Student: The target is a type II toxin-antitoxin system RelE/ParE family toxin from Sphingomonas.

Target sequence: MAIVSWSIAASVELQAIIDFIDLSDSPAADRLGRRLAAAARSLDTFPNRGCEIAPGIRQLSVVYPYLIRYRVAGDRFEILSVRHGARDEDG

Starting nanobody, numbered sequentially: QVQLQESGGGLVQAGGSLRLSCAASGSNVSEDVTGWYRQAPGKQRELLASILRFGVPVYADSVKDRFTISRDNAKNTVYLQINSLKPEDTAVYYCNSRTSRPSVPYQEYWGQGTQVTVSS

Predicted starting complex, target first:
Amino acid sequence: MAIVSWSIAASVELQAIIDFIDLSDSPAADRLGRRLAAAARSLDTFPNRGCEIAPGIRQLSVVYPYLIRYRVAGDRFEILSVRHGARDEDG
Amino acid sequence: QVQLQESGGGLVQAGGSLRLSCAASGSNVSEDVTGWYRQAPGKQRELLASILRFGVPVYADSVKDRFTISRDNAKNTVYLQINSLKPEDTAVYYCNSRTSRPSVPYQEYWGQGTQVTVSS
């Protein structure tokens, strides 16, 4: 079936987001982490769920306000980044 | 307390495949970071793949095309599928488990390892 994997950069970004929240609200950190991971995992069934933002690069925005960018290569999907949408747009 | 037991190693010819298992007891693999490492004689132990809490897999560049990490929460077990094996993959393979949250005390555990030998 489709294979979803994470780049090192994306995994570090996810961990940083979750760890920041975990210091003040561990249940919220858990909920967000599960939602982000589940959204990325859903690409094995719904690979075109995100919007194409560059050739072969798509962006999933279903976990407000976070953006998940991924590469599609055949039946393989690599998560490239996870970022807060406001920061990414501002910067 | 926490114990990790590796299995699935053995002798295999080059080009072959093995599935390694890391069965955990005393901990919950869904809450921890589990990694697979290997160490050949006279070399440093190297990280191959990790599966983070929430099921996020991460790979070293050297193996990302040949190795796949997965987790079965019901069996409390993490797997490493190792394909297209080469003689240079010969090593003892170890699993490692560590806490992932900054809000809980750090803990780290190693298994005793399983030998993988690849003949040409």

Tutor: All structures and binding effects here are computed rather than measured, so they may be mistaken.

Student: The binder's Val58, in CDR2, rests against target Ile8, while Ser100, in CDR3, grazes target Gln15 and Asp19. If we swap in V58Y and S100Q, does it hold on any differently?

Tutor: Yes, its predicted hold weakens, so the starting design remains our template. Tyr58 still meets Ile8, and Gln100 lies against Gln15 and hydrogen-bonds to it. These contacts don't explain the decline.

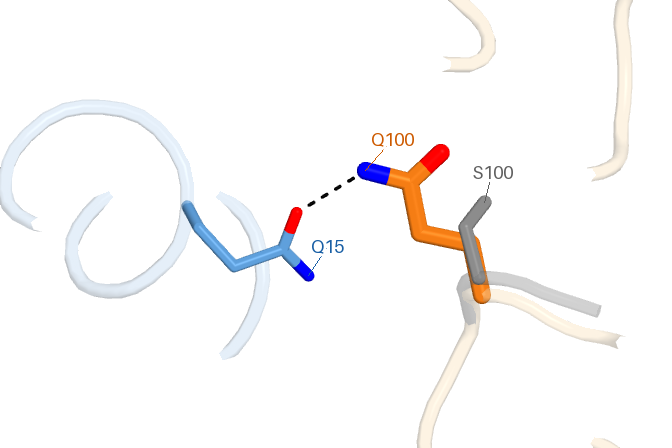
S100Q beside target Gln15, with the old side chain gray, the new one orange and the target blue. Dashes in these pictures mark polar contacts in a single prediction; a bond that most other predictions lack is treated as absent in the text.

Student: Binder Phe54, in CDR2, touches target Ile18, Asp30, Gly33 and Arg34, and its backbone bonds to Arg41. How is binding affected by F54W with S100F?

Tutor: It isn't much, by prediction, and the template stays. Trp54 reaches target Leu14 and hydrogen-bonds to Asp30, while Phe100 leans on Gln15. Binder Arg101, however, loses its salt bridges to Asp22 and Asp30, which may cancel any gain.

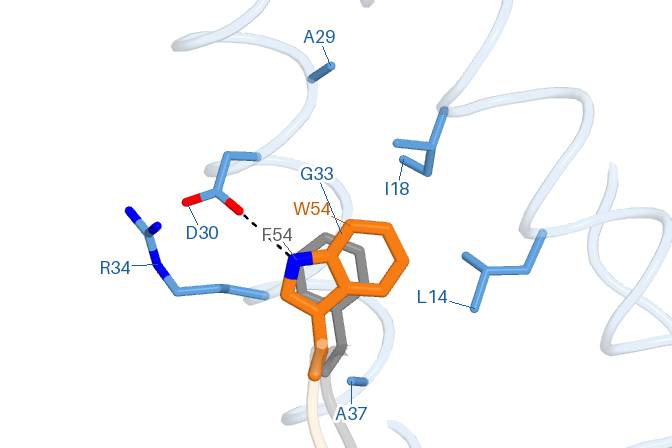
F54W among target Leu14, Ile18, Asp30, Gly33 and Arg34.

Student: Binder Val56 sits against target Trp6. Give a verdict on F54W with V56I: tighter, looser or the same?

Tutor: Tighter, as modelled, and this variant becomes the template. Trp54 again reaches Leu14, and Ile56 keeps Trp6 while adding target Ala37. The larger side chains probably fill this nonpolar surface more fully, though neither mutation is tested alone.

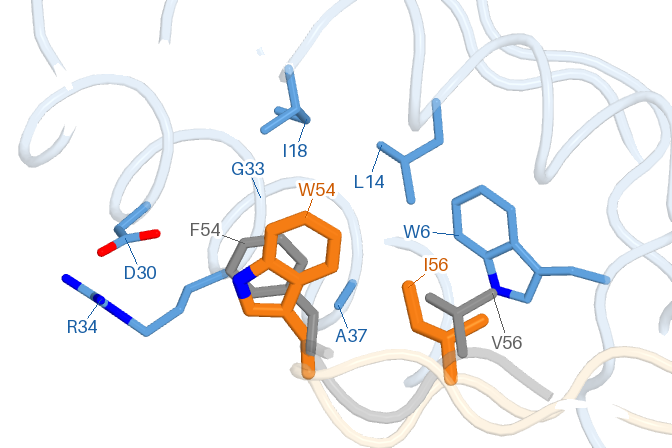
F54W and V56I with target Trp6, Leu14, Ile18 and Ala37.

Student: In CDR3, Pro102 contacts target Asp19, Asp22 and Leu23, while Gln107 has no lasting partner on the target. Do P102V and Q107S change the hold?

Tutor: Yes, the binder is predicted to hold on far better, and both mutations join the template. Val102 keeps those contacts and adds a backbone hydrogen bond to Asp22. Valine has the backbone NH that proline lacks, a plausible reason, although Ser107 could contribute indirectly.

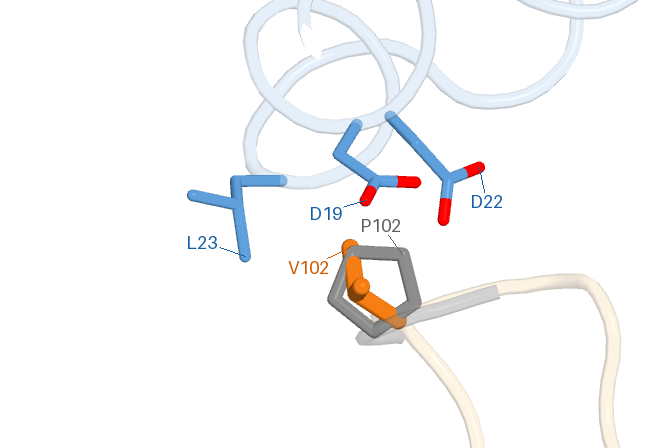
P102V beside target Asp19, Asp22 and Leu23.

Student: Binder Ile56 touches target Trp6 and Ala37, and Val58 now touches Trp6, Ile8 and Ser11. How is binding affected by I56Y and V58Q?

Tutor: Very negatively in the prediction, so we keep the template. No reliable bound arrangement emerges. Tyrosine may be too bulky here, or glutamine too polar beside Trp6 and Ile8.

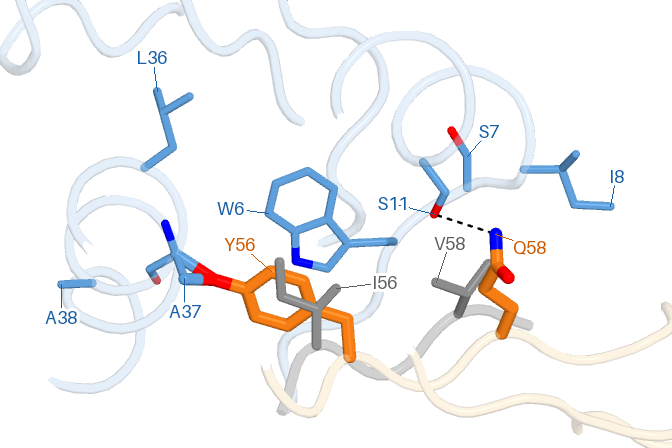
I56Y and V58Q near target Trp6, Ile8, Ser11 and Ala37.

Student: Binder Tyr59 lies against target Ser5 and pairs its backbone with that of Trp6. What's the verdict on Y59F together with I56F?

Tutor: Looser, as computed, and the template stands. Phe59 preserves both interactions, and Phe56 adds target Leu14 to Trp6 and Ala37. The contacts offer no clear cause, and touching more residues need not mean fitting better.

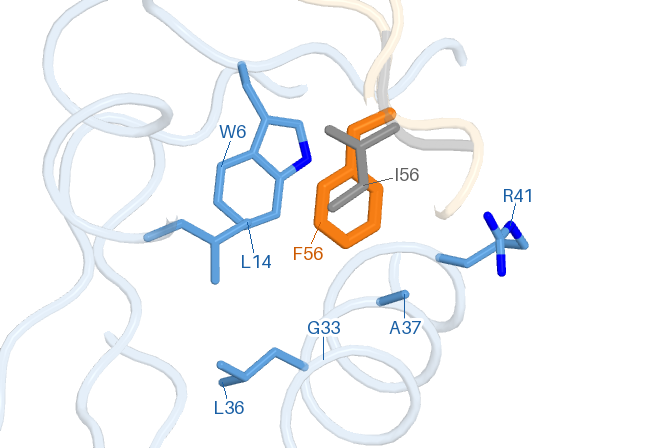
I56F among target Trp6, Leu14 and Ala37.

Student: Binder Trp54 contacts target Leu14, Ile18, Gly33 and Arg34, and Val102 has its backbone bond to Asp22. If we revert both, with W54F and V102P, is the hold different?

Tutor: Yes, it is expected to be much weaker, so the template is unchanged. Phe54 misses Leu14, Pro102 loses the Asp22 bond, and binder Pro57 loses its backbone pairing with target Trp6. The damage seems to involve both CDR2 and CDR3.

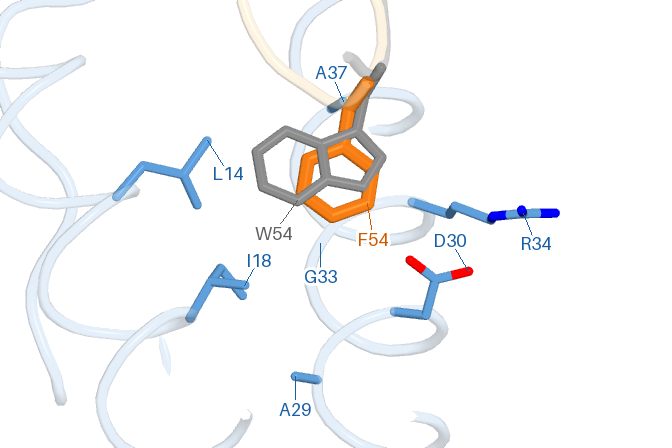
W54F with target Leu14, Ile18, Asp30, Gly33 and Arg34.

Student: What happens to binding with W54E and Y59R, which replace the binder's aromatic rings beside target Ile18 and Ser5?

Tutor: Predicted binding suffers badly, and neither mutation is kept. The variant has no trustworthy placement on the target. Glutamate would remove a broad ring and bring negative charge near target Asp30, though Arg59 may share the blame.

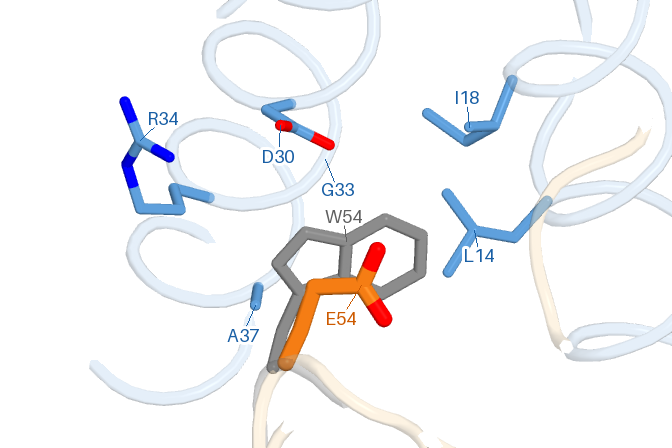
W54E near target Leu14, Ile18, Asp30 and Arg34.

Student: Binder Val102 sits by the target's acidic Asp19 and Asp22. Is V102R, paired with W54F, tighter, looser or the same?

Tutor: Far looser, by prediction, so the template stays. Arg102 touches only Asp19, forming no salt bridge and losing the backbone bond to Asp22, while Phe54 again misses Leu14. A complementary charge apparently cannot make up for the lost fit.

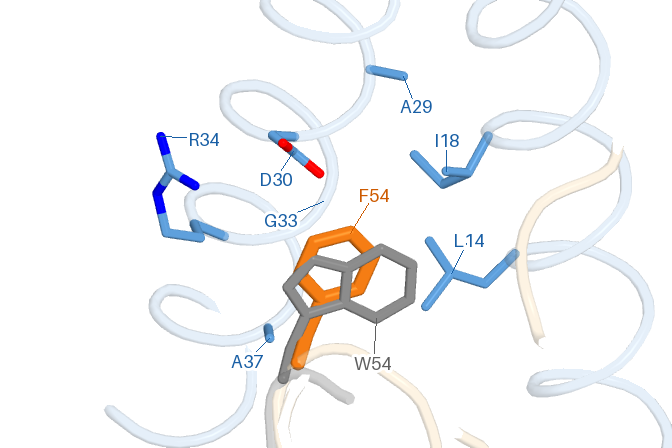
W54F beside target Leu14, Ile18, Gly33 and Arg34.

Student: Binder Arg101 forms a salt bridge with target Asp30. If we swap in R101H, with V102M next door, does the hold change?

Tutor: Yes, the modelled hold slips, and we retain the template. Met102 makes the same contacts as valine, but His101 only brushes target Asp22, and binder Ser100 and Ser103 each lose a hydrogen bond. A thinner polar network is a likely cause.

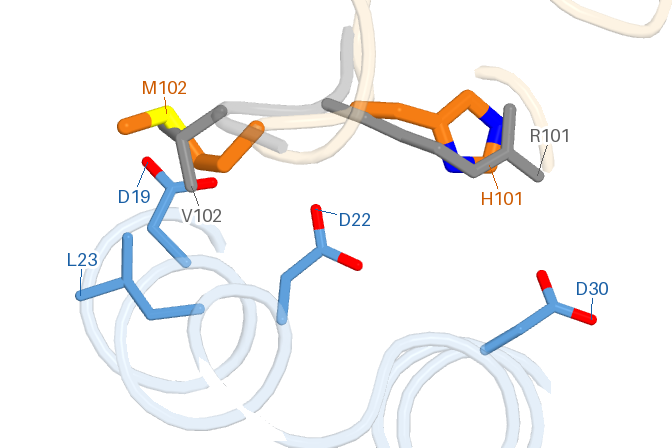
R101H and V102M with target Asp19, Asp22, Leu23 and Asp30.

Student: Binder Arg53, in CDR2, also bridges to target Asp30. How is binding affected by R53S plus V58Y, at the position beside target Trp6 and Ile8?

Tutor: Very negatively, as computed, and the template remains. No convincing complex is found. Losing the salt bridge could matter, as could crowding by Tyr58, which appears in an earlier weaker variant too.

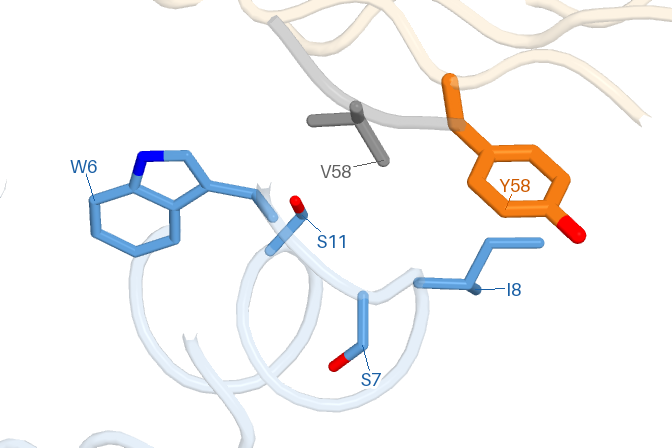
V58Y near target Trp6, Ser7, Ile8 and Ser11.

Student: Give a verdict on I56Y and V58M, which replace two branched binder residues touching target Trp6.

Tutor: Much looser in the prediction, so neither carries forward. Again the binder cannot be placed with confidence. Both Tyr56 variants fare badly, whether position 58 is polar or nonpolar, which suggests crowding at 56 without isolating it.

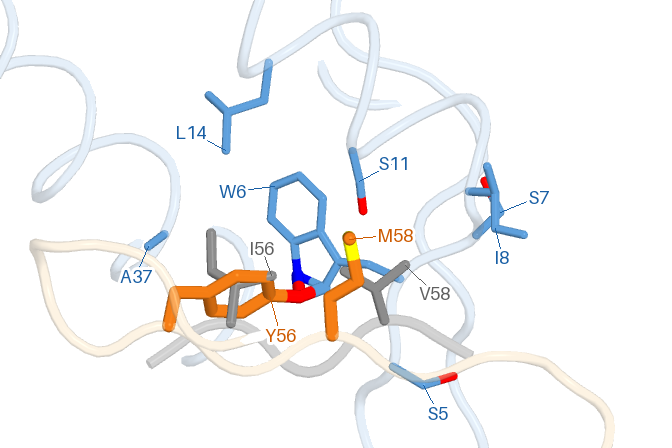
I56Y and V58M among target Trp6, Ile8, Ser11 and Ala37.

Student: Binder Ser100 now makes a backbone hydrogen bond to target Gln15, and Ile56 still meets Trp6 and Ala37. Does the binder hold differently with I56K and S100E?

Tutor: Yes, it is predicted to lose much of its hold, and the template stays. With no dependable structure, I can only infer that lysine's charge suits the nonpolar patch poorly, or that target Asp19 repels the glutamate.

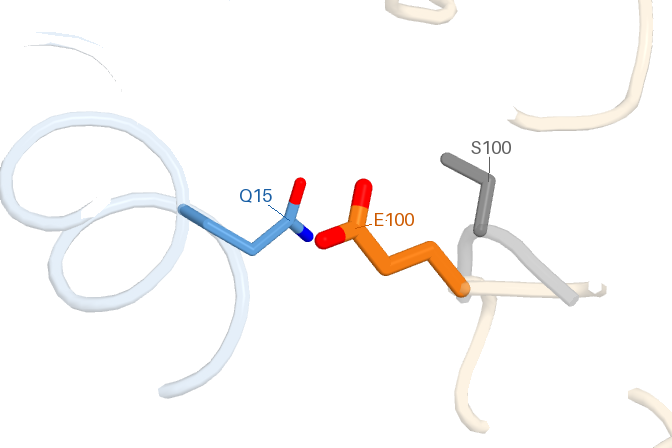
S100E beside target Gln15, with the variant laid onto the template's pose.

Student: Binder Leu52 lightly touches target Ser11 and Leu14, and Trp54 also meets Leu14. How does binding respond to L52T and W54L?

Tutor: Computed binding falls sharply, so we keep the template. The bound arrangement is uncertain. Both replacements are smaller and may leave the target's helices poorly covered.

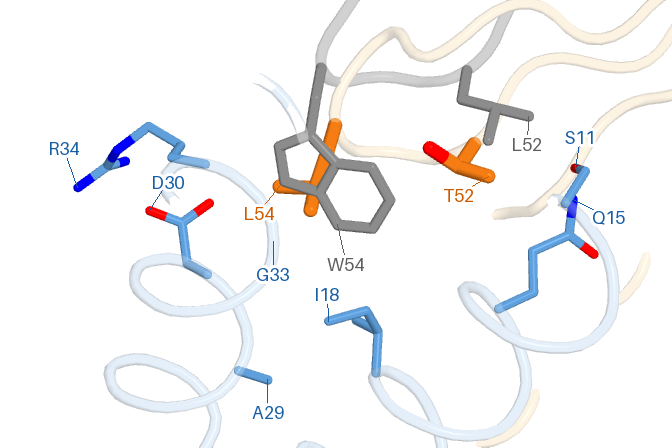
L52T and W54L near target Ser11, Ile18, Gly33 and Arg34.

Student: And L52K at that lightly touching position, with I56V beside target Trp6 and Ala37: tighter, looser or the same?

Tutor: Far looser, as modelled, leaving the template in place. No credible placement emerges. Since the starting design docks with Val56, I suspect the new charge near target Leu14, but the two effects aren't separated.

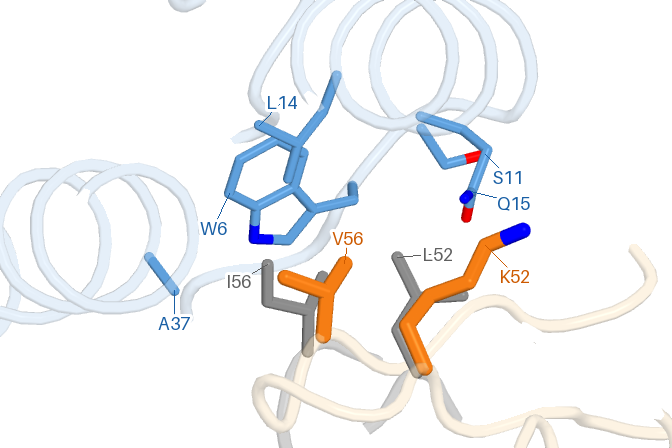
L52K and I56V with target Trp6, Ser11, Leu14 and Ala37.

Student: Binder Arg101 pairs with target Asp30, and Val102 contacts Asp19, Asp22 and Leu23. If we swap in R101Y and V102I, is the hold any different?

Tutor: Not really; the prediction is about level, and the template stays. Tyr101 lies against Asp22 and hydrogen-bonds to Asp30, perhaps standing in for the salt bridge. Ile102 preserves valine's contacts, including the backbone bond.

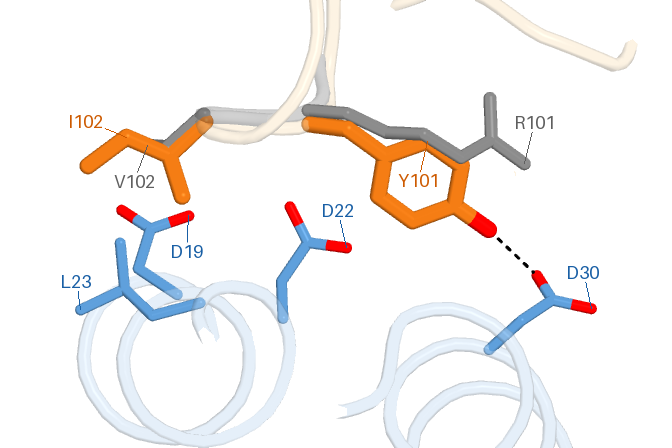
R101Y and V102I beside target Asp19, Asp22, Leu23 and Asp30.

Student: Binder Pro57 pairs backbones with target Trp6, and Ser103 hydrogen-bonds to target Asp22 through both backbone and side chain. How is binding affected by P57I and S103V?

Tutor: Positively, by prediction, and this variant becomes the template. Ile57 keeps the pairing, while Val103 trades serine's bonds for packing against Asp22 and Leu23. Binder Arg101 regains its bridge to Asp22, although Trp54 loses Leu14 and Tyr59 loses its backbone bond. Covering Leu23 may help, but either mutation could be responsible.

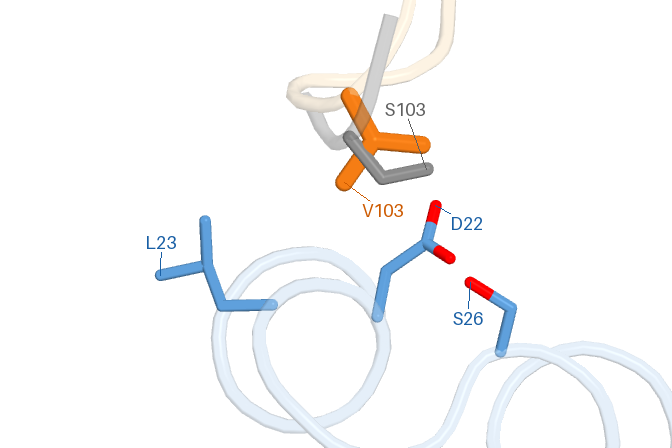
S103V near target Asp22, Leu23 and Ser26.

Student: Binder Val33, in CDR1, makes no consistent target contact, and Ser100 retains its backbone bond to target Gln15. What's the verdict on V33I and S100P?

Tutor: Looser, as computed, so neither is adopted. Neither new residue steadily engages the target, and binder Arg101 loses its links to target Asp22 and Ser26. Proline's constrained backbone may reshape this part of CDR3.

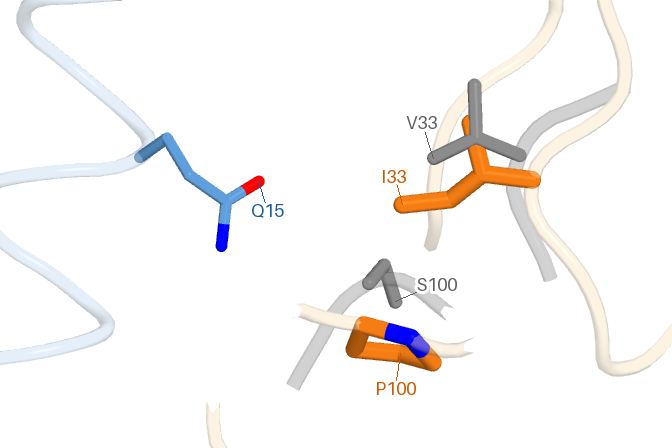
V33I and S100P with target Gln15.

Student: Which design comes out best overall?

Tutor: The one carrying F54W, V56I, P57I, P102V, S103V and Q107S. It is predicted to bind far better than the start, with a confidently modelled interface.

Its sequence is: QVQLQESGGGLVQAGGSLRLSCAASGSNVSEDVTGWYRQAPGKQRELLASILRWGIIVYADSVKDRFTISRDNAKNTVYLQINSLKPEDTAVYYCNSRTSRVVVPYSEYWGQGTQVTVSS

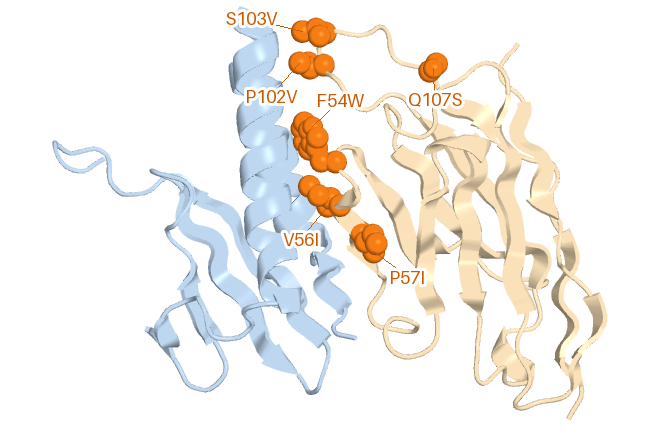
The final complex, with the target pale blue, the binder pale orange and the side chains that differ from the start as orange spheres.

Student: So what does this target want from a binder?

Tutor: The predictions favor close nonpolar packing supported by hydrogen bonds, though paired mutations leave individual preferences tentative. In CDR2, they favor tryptophan at 54 against target Ile18, Gly33 and Arg34, isoleucine at 56 against Trp6 and Ala37, and compact valine at 58 against Ile8. The backbone at 57 pairs with target Trp6, and binder Arg53 meets Asp30. Framework Lys64 and Asp65 add salt bridges to target Glu78 and Arg76.

In CDR3, they favor branched nonpolar residues at 102 and 103 over the target helix bearing Asp19, Asp22 and Leu23. Serine at 100 keeps a backbone bond to Gln15, and position 101 suits a long side chain that can bond to an aspartate, such as arginine or tyrosine.

They argue against charges at binder positions 52, 54 and 56, smaller residues at 54, aromatic rings at 56 or 58, and proline at 100 or 102.